Student: What is the target, and where is its site?

Tutor: It is a ketosteroid isomerase-like protein from Actinomycetes, and the site spans helices, strands and loops. All structures and binding effects here are model predictions, not experimental findings.

Student: The target sequence is: MGQARELMNRVTEAVVAGDLDVLREVYDKDVVVTTPDAGTLHGIEAFIGWNRSFVDSFSERDYHSERGLETGECAIDQGEFIGTHTGPMELPDGSSLPPTGKRIRMRSVDIATVSDGKIVRHDFYFDQADLAAQLGVAPTA

The starting nanobody is: QLQLVESGGGLVQAGGSMRLSCAASRNFYDVMVGWHRQAPGKQRELVAKIWYTEIDYADSVKGRFTISRDNTKNTVYLQMNSLKVEDTAVYYCAAGGLFSKGNYWGQGTQVTVSS

Predicted complex (target, then binder):
């Protein structure tokens, strides 16, 4: 297992546990993160904030890996983030979705690029429309 | 970070039309984009939103306002017809996704409807 895999696994474990301070140890402070929902995030504090939204809204979190890859300085995860919607969730229209109790599966791919022992770039891909449908909010399939 | 710039506001007579533009610094097709407005002394309210092909309007503007998107220009529009004095407000473009705590907001554009 190369360094990129080790760092990626450590990130996944930290997010599942809700231990977001660990991310400051793994990421470069000026990391660039691409997301499907929040655009490009610059810096570790913006990325922690993005993860805090997930951690605050969902409990009983897990990650089910389908495939983990490594090539050179990059690690790639394909799998599902899982959680139960137990906290209030701010929606993009300014309203708040109260806890629904729904168990969601967020199919995702993410690619981390490592330089000098830190993650310097991380690209996330997941289907927001499917996740919104699982939560019972628009759009519907 | 995603940056939004509104334009197209100004002074218009009641019954007139105006089109607002919200230009994004990058492609934003897969986030929800909304137009909000805030009149003096009032709370900000959502007036129209678009996400992929799903469009929704506040009751107060249905049939008068139309939201649309031009993906080649990374721009969302609000066409406002049959304007009323009560449509006077600062109009804000906002974009967000499910885990973006709060929306990304533009600085706003003033729309003033005179009788």
């Amino acid at each position: 297992m190369g360094q990129a895999r080790e760092l990626m696994n450590r990130v996944t474990e930290a997010v599942v546990a809700g231990d977001l301070d660990v991310l400051r140890e793994v990421y470069d402070k000026d990391v660039v993160v691409t997301t499907p929902d929040a655009g490009t995030l610059h810096g570790i504090e913006a990325f922690i904030g993005w993860n805090r939204s997930f951690v605050d809204s969902f409990s009983e979190r897990d990650y089910h890996s389908e495939r983990g890859l490594e090539t050179g300085e990059c690690a790639i995860d394909q799998g599902e983030f899982i959680g139960t919607h137990t906290g209030p969730m701010e929606l993009p229209d300014g309203s708040s979705l109260p806890p629904t109790g729904k168990r969601i599966r967020m199919r995702s791919v993410d690619i981390a690029t490592v330089s000098d022992g830190k993650i310097v770039r991380h690209d996330f891909y997941f289907d927001q429309a499917d996740l919104a449908a699982q939560l019972g909010v628009a759009p519907t399939a | 970070q995603l940056q939004l710039v509104e334009s197209g506001g100004g002074l218009v007579q009641a019954g007139g039309s105006m089109r607002l533009s919200c230009a994004a610094s990058r492609n934003f097709y897969d986030v929800m984009v909304g137009w909000h407005r805030q009149a003096p002394g009032k709370q900000r309210e959502l007036v129209a939103k678009i996400w992929y092909t799903e469009i929704d309007y506040a009751d107060s503007v249905k049939g008068r306002f139309t939201i649309s998107r031009d993906n080649t220009k990374n721009t969302v529009y609000l066409q406002m017809n049959s304007l009323k004095v009560e449509d006077t407000a600062v109009y804000y473009c906002a974009a967000g996704g499910l885990f973006s705590k709060g929306n990304y907001w533009g600085q706003g554009t003033q729309v003033t409807v005179s009788s």

What does Y52F do in the binder's CDR2?

Tutor: It ranks higher and becomes the parent. The start has no reliable pose to compare, but Phe52 rests against target Gln128, Ala129 and Ala138. Dropping the hydroxyl may suit this alanine-rich patch.

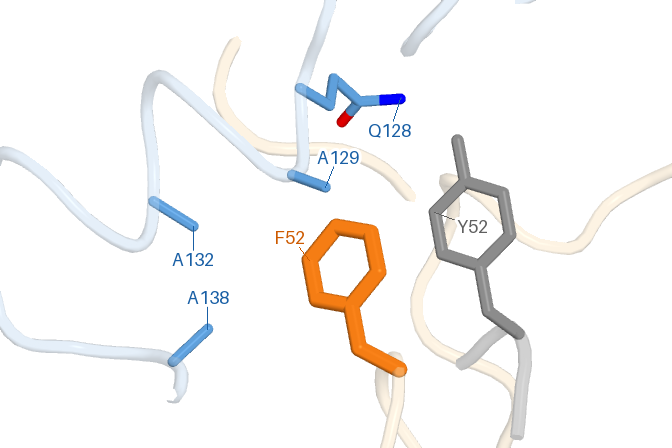
Y52F beside target Gln128, Ala129, Ala132 and Ala138, with the old side chain gray, the new orange and target residues blue. Throughout, dashed lines are the polar contacts of just the one model drawn; some don't hold up in repeat predictions, and the text doesn't count them.

Student: What about M32R/G96Y/G97W?

Tutor: Predicted affinity falls sharply. In the parent, Met32 meets target Pro92 and Asp93, Gly96 grazes the site, and Gly97 shares a backbone hydrogen bond with target Asp37. The mutant cannot be placed reliably, perhaps because large rings crowd CDR3.

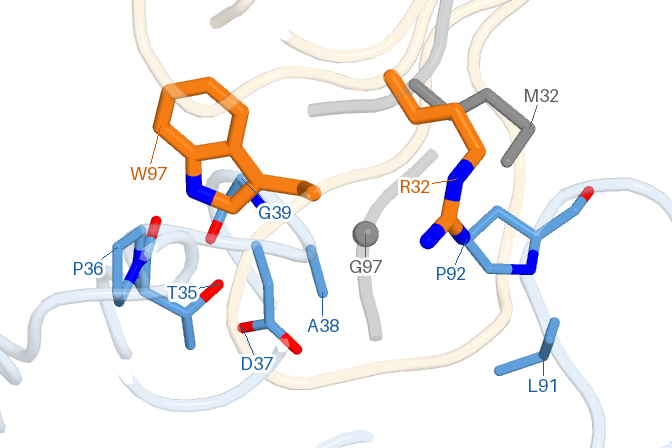
M32R and G97W laid onto the parent's pose, near target Asp37, Ala38 and Pro92.

Student: And M32F alone?

Tutor: It is expected to help, and is kept. Like methionine, this CDR1 phenylalanine lies against target Pro92 and Asp93, but its flat ring may fit proline better. Elsewhere, binder Gln1 and Phe99 gain hydrogen bonds, while Trp51 leaves target Ala132.

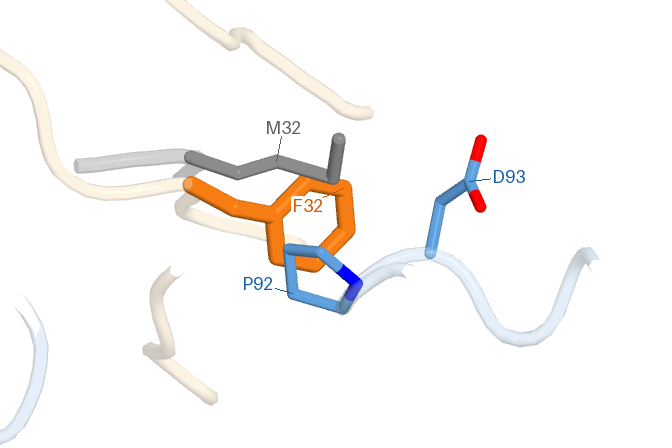
M32F beside target Pro92 and Asp93.

Student: How does E54L/L98M/G102L fare?

Tutor: It ranks far higher and becomes the parent. Binder residue 54 trades target Pro139 for light contact with Leu91, Leu97 and Val137. Met98 keeps leucine's contacts with target Met89, Gln128, Leu131 and Ala132. Where glycine has no lasting contact, Leu102 packs against target Pro92 and Asp93 and forms a backbone hydrogen bond with Pro92. The pose also shifts, so no single substitution earns the credit.

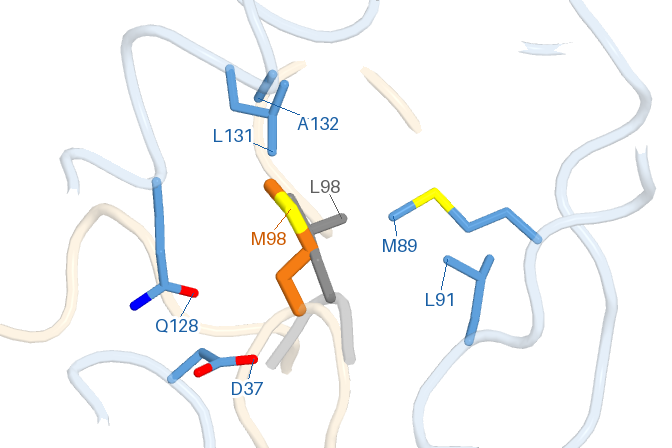
L98M among target Met89, Gln128, Leu131 and Ala132.

Student: What happens with D30S/F52Y/G96W?

Tutor: It is expected to hurt badly. The parent sets Asp30 against target Gln128, Phe52 against Ala129, Ala132 and Ala138, and Gly96 just beside Pro92. The mutant has no dependable pose; the restored hydroxyl or the bulky tryptophan could contribute.

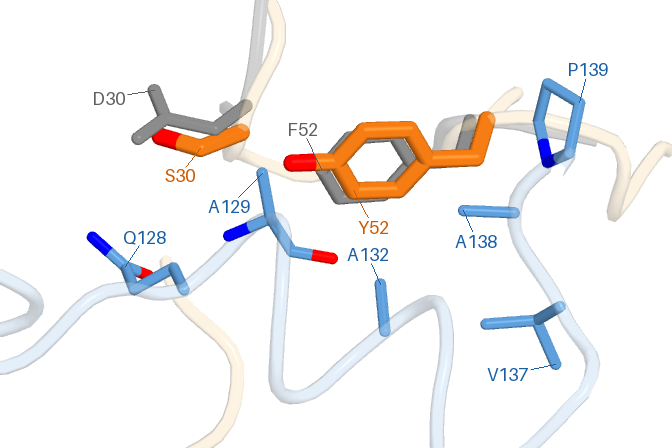
F52Y and D30S near target Gln128, Ala129, Ala132 and Ala138.

Student: And L102H?

Tutor: That ranks far lower. Histidine loses both leucine's packing on target Pro92 and Asp93 and its backbone bond. A nonpolar side chain may be what holds this part of CDR3 against the target loop.

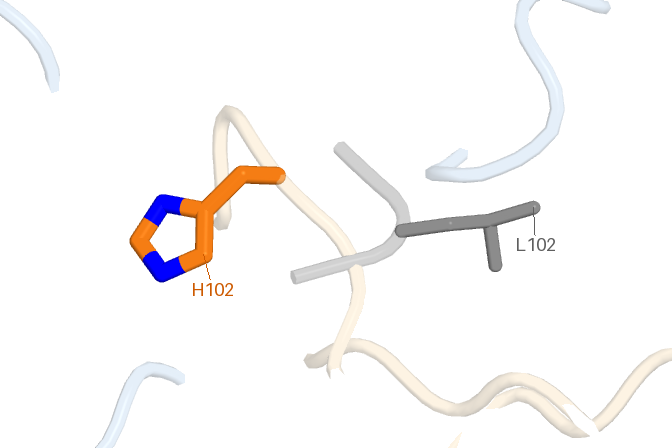
L102H, with the parent laid onto the mutant's pose.

Student: What does D30L/G97K/F99V do?

Tutor: Predicted affinity drops steeply. Binder residue 30 leaves target Gln128, and Lys97 touches target Asp37 without glycine's backbone bond. Val99 still bonds to Asp37 but misses target Ser53, Phe54, Phe58, Met89 and Leu131, which phenylalanine reaches. Vacating that largely hydrophobic pocket is probably costly, though the three effects are entangled.

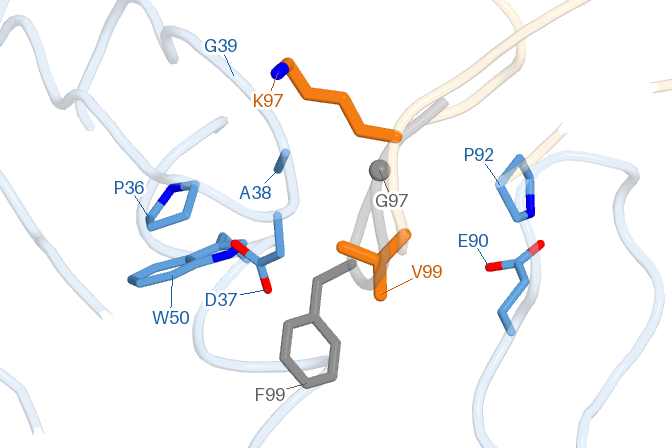
F99V and G97K near target Asp37, Ala38 and Gly39.

Student: How about W51F?

Tutor: It ranks lower, so Trp51 stays. Tryptophan spans target Leu91 and Val137, whereas phenylalanine reaches only Leu91, suggesting that the larger ring is useful.

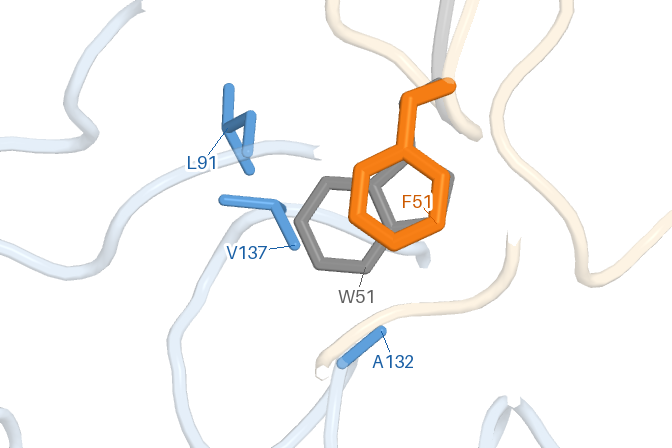
W51F beside target Leu91, Ala132 and Val137.

Student: And L102P?

Tutor: This is expected to hurt greatly, and no convincing pose emerges. Proline lacks a backbone NH and restricts the loop's shape, either of which could break the bond that Leu102 makes with target Pro92.

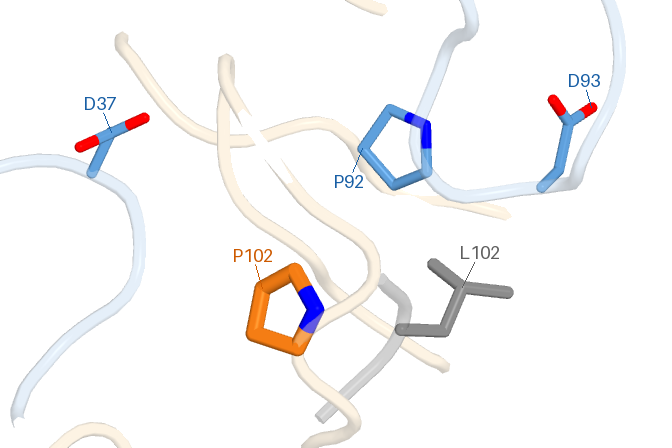
L102P laid onto the parent's pose, near target Asp37, Pro92 and Asp93.

Student: What about D30I/T53V/G96L?

Tutor: The mutant ranks much lower, with its placement uncertain. The parent's Thr53 packs and hydrogen-bonds with target Val137, and valine lacks its hydroxyl. Disturbing Asp30 beside target Gln128, or enlarging Gly96 beside target Pro92, could matter as much.

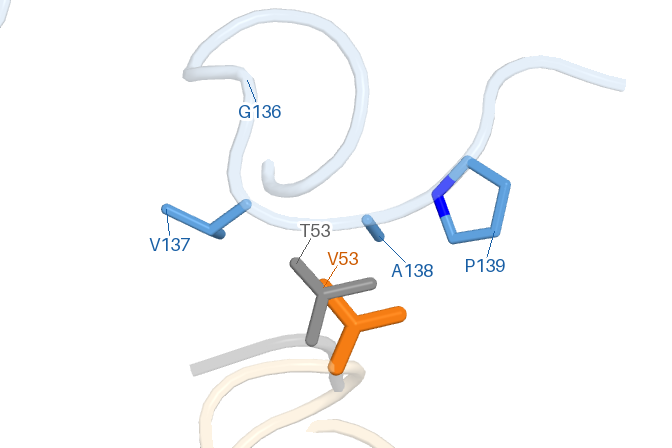
T53V beside target Gly136, Val137, Ala138 and Pro139.

Student: How does V31Y fare?

Tutor: Predicted affinity rises, making this the parent. Valine has no consistent contact, while the longer tyrosine hydrogen-bonds to the backbone of target Pro36. Binder Lys101 also gains a salt bridge with target Glu90, and Asn103 a hydrogen bond to target Ala38.

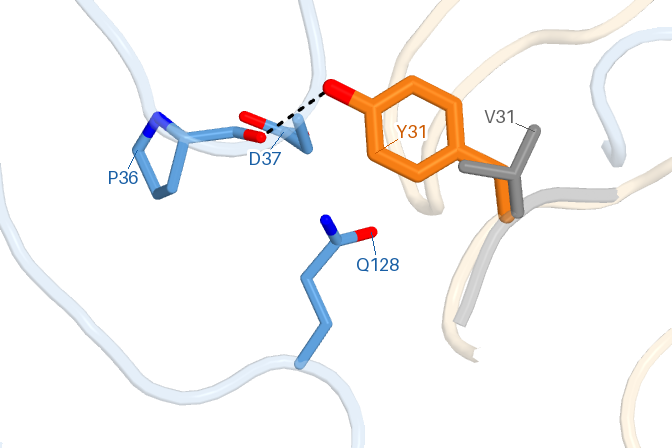
V31Y near target Pro36, Asp37 and Gln128.

Student: And M98Y?

Tutor: It ranks far lower. Tyrosine still touches target Gln128 and Leu131, but loses Ala132 and the backbone bond to Gln128. Neighboring binder Phe99 slips off target Phe58 and Leu131, so the rigid ring may displace a loop that flexible methionine lets settle.

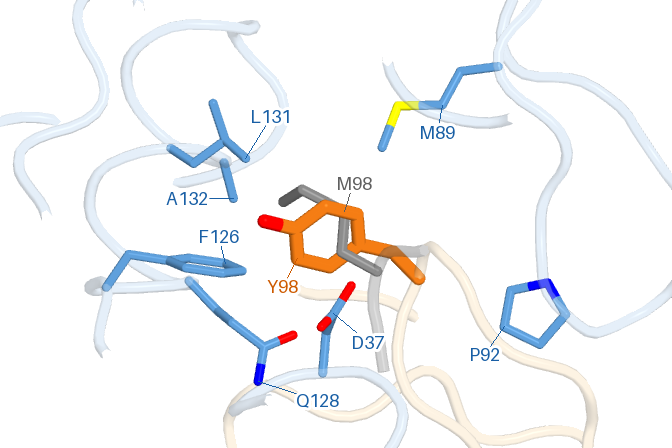
M98Y among target Asp37, Met89, Gln128, Leu131 and Ala132.

Student: What does Y31F do?

Tutor: Predicted affinity is about unchanged, and Tyr31 stays. Phenylalanine loses the hydrogen bond and only brushes target Pro36, Asp37 and Gln128. Tyrosine's advantage over valine may therefore owe more to its ring than its hydroxyl.

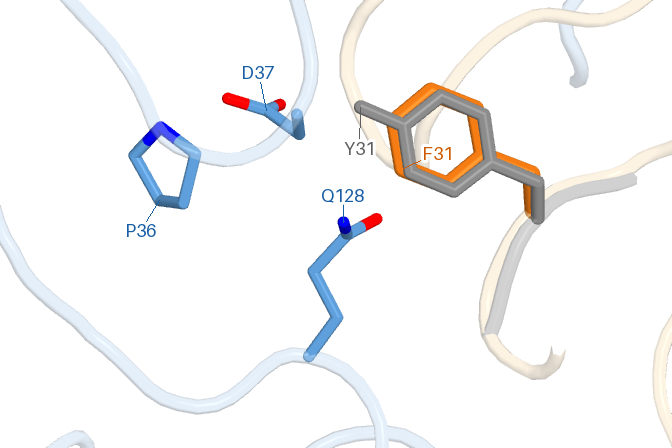
Y31F near target Pro36, Asp37 and Gln128.

Student: What about F32W/F99I/S100T?

Tutor: It is expected to hurt severely. The parent has Phe32 on target Leu91, Pro92 and Asp93, Phe99 in its pocket, and Ser100 on target Ala38. The mutant lacks a trustworthy pose, so contacts cannot assign blame.

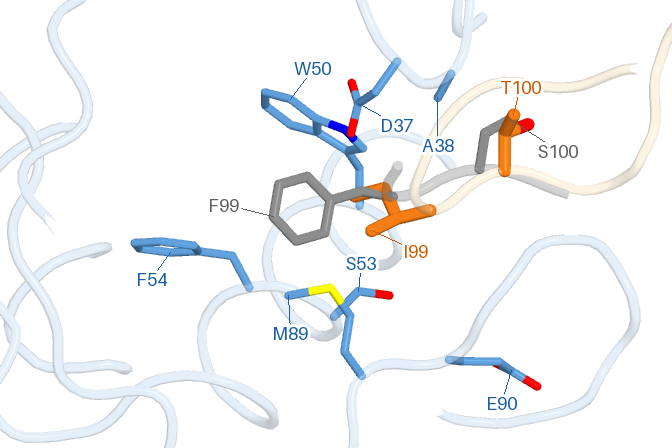
F99I and S100T near target Asp37, Ala38, Phe54 and Met89.

Student: And G97L?

Tutor: Predicted affinity falls a long way. Leucine packs against target Asp37 and Ala38 but forfeits glycine's backbone bond to Asp37, and binder Tyr31 loses its bond too. As with lysine, a side chain here seems to hold the backbones apart.

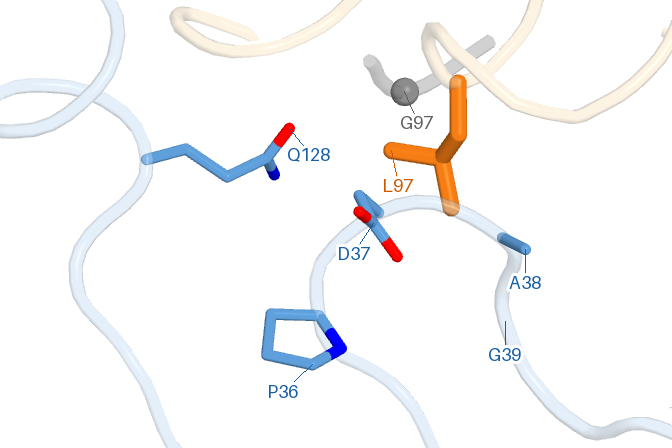
G97L beside target Pro36, Asp37, Ala38 and Gly39.

Student: Which design ranks highest overall?

Tutor: The one carrying V31Y/M32F/Y52F/E54L/L98M/G102L, which ranks far above the start and has a confidently predicted interface.

Its sequence is: QLQLVESGGGLVQAGGSMRLSCAASRNFYDYFVGWHRQAPGKQRELVAKIWFTLIDYADSVKGRFTISRDNTKNTVYLQMNSLKVEDTAVYYCAAGGMFSKLNYWGQGTQVTVSS

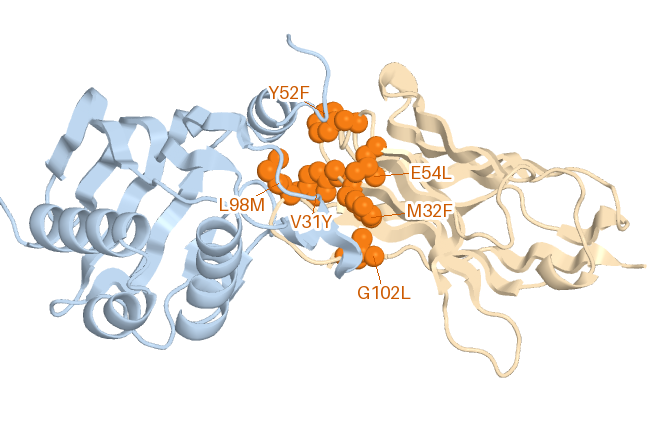
The final complex, with the target pale blue, the binder pale orange and side chains that differ from the start as orange spheres.

Student: So what does this target want from a binder?

Tutor: In CDR3, the predictions favor tiny Gly97 against target Asp37, flexible Met98 beside target Gln128 and Leu131, aromatic Phe99 in the hydrophobic pocket, and nonpolar Leu102 on target Pro92. In CDR1 and CDR2, they favor an aromatic ring at 31, Phe32 on that same proline, broad Trp51 across target Leu91 and Val137, Phe52 on the alanine patch, and Thr53 hydrogen-bonding to Val137.

They disfavor bulk at binder position 97, tyrosine at 52 or 98, a smaller ring at 51, and histidine or proline at 102. Keeping Asp30, Thr53, Gly96 and Phe99 looks prudent, though that evidence comes only from combined substitutions.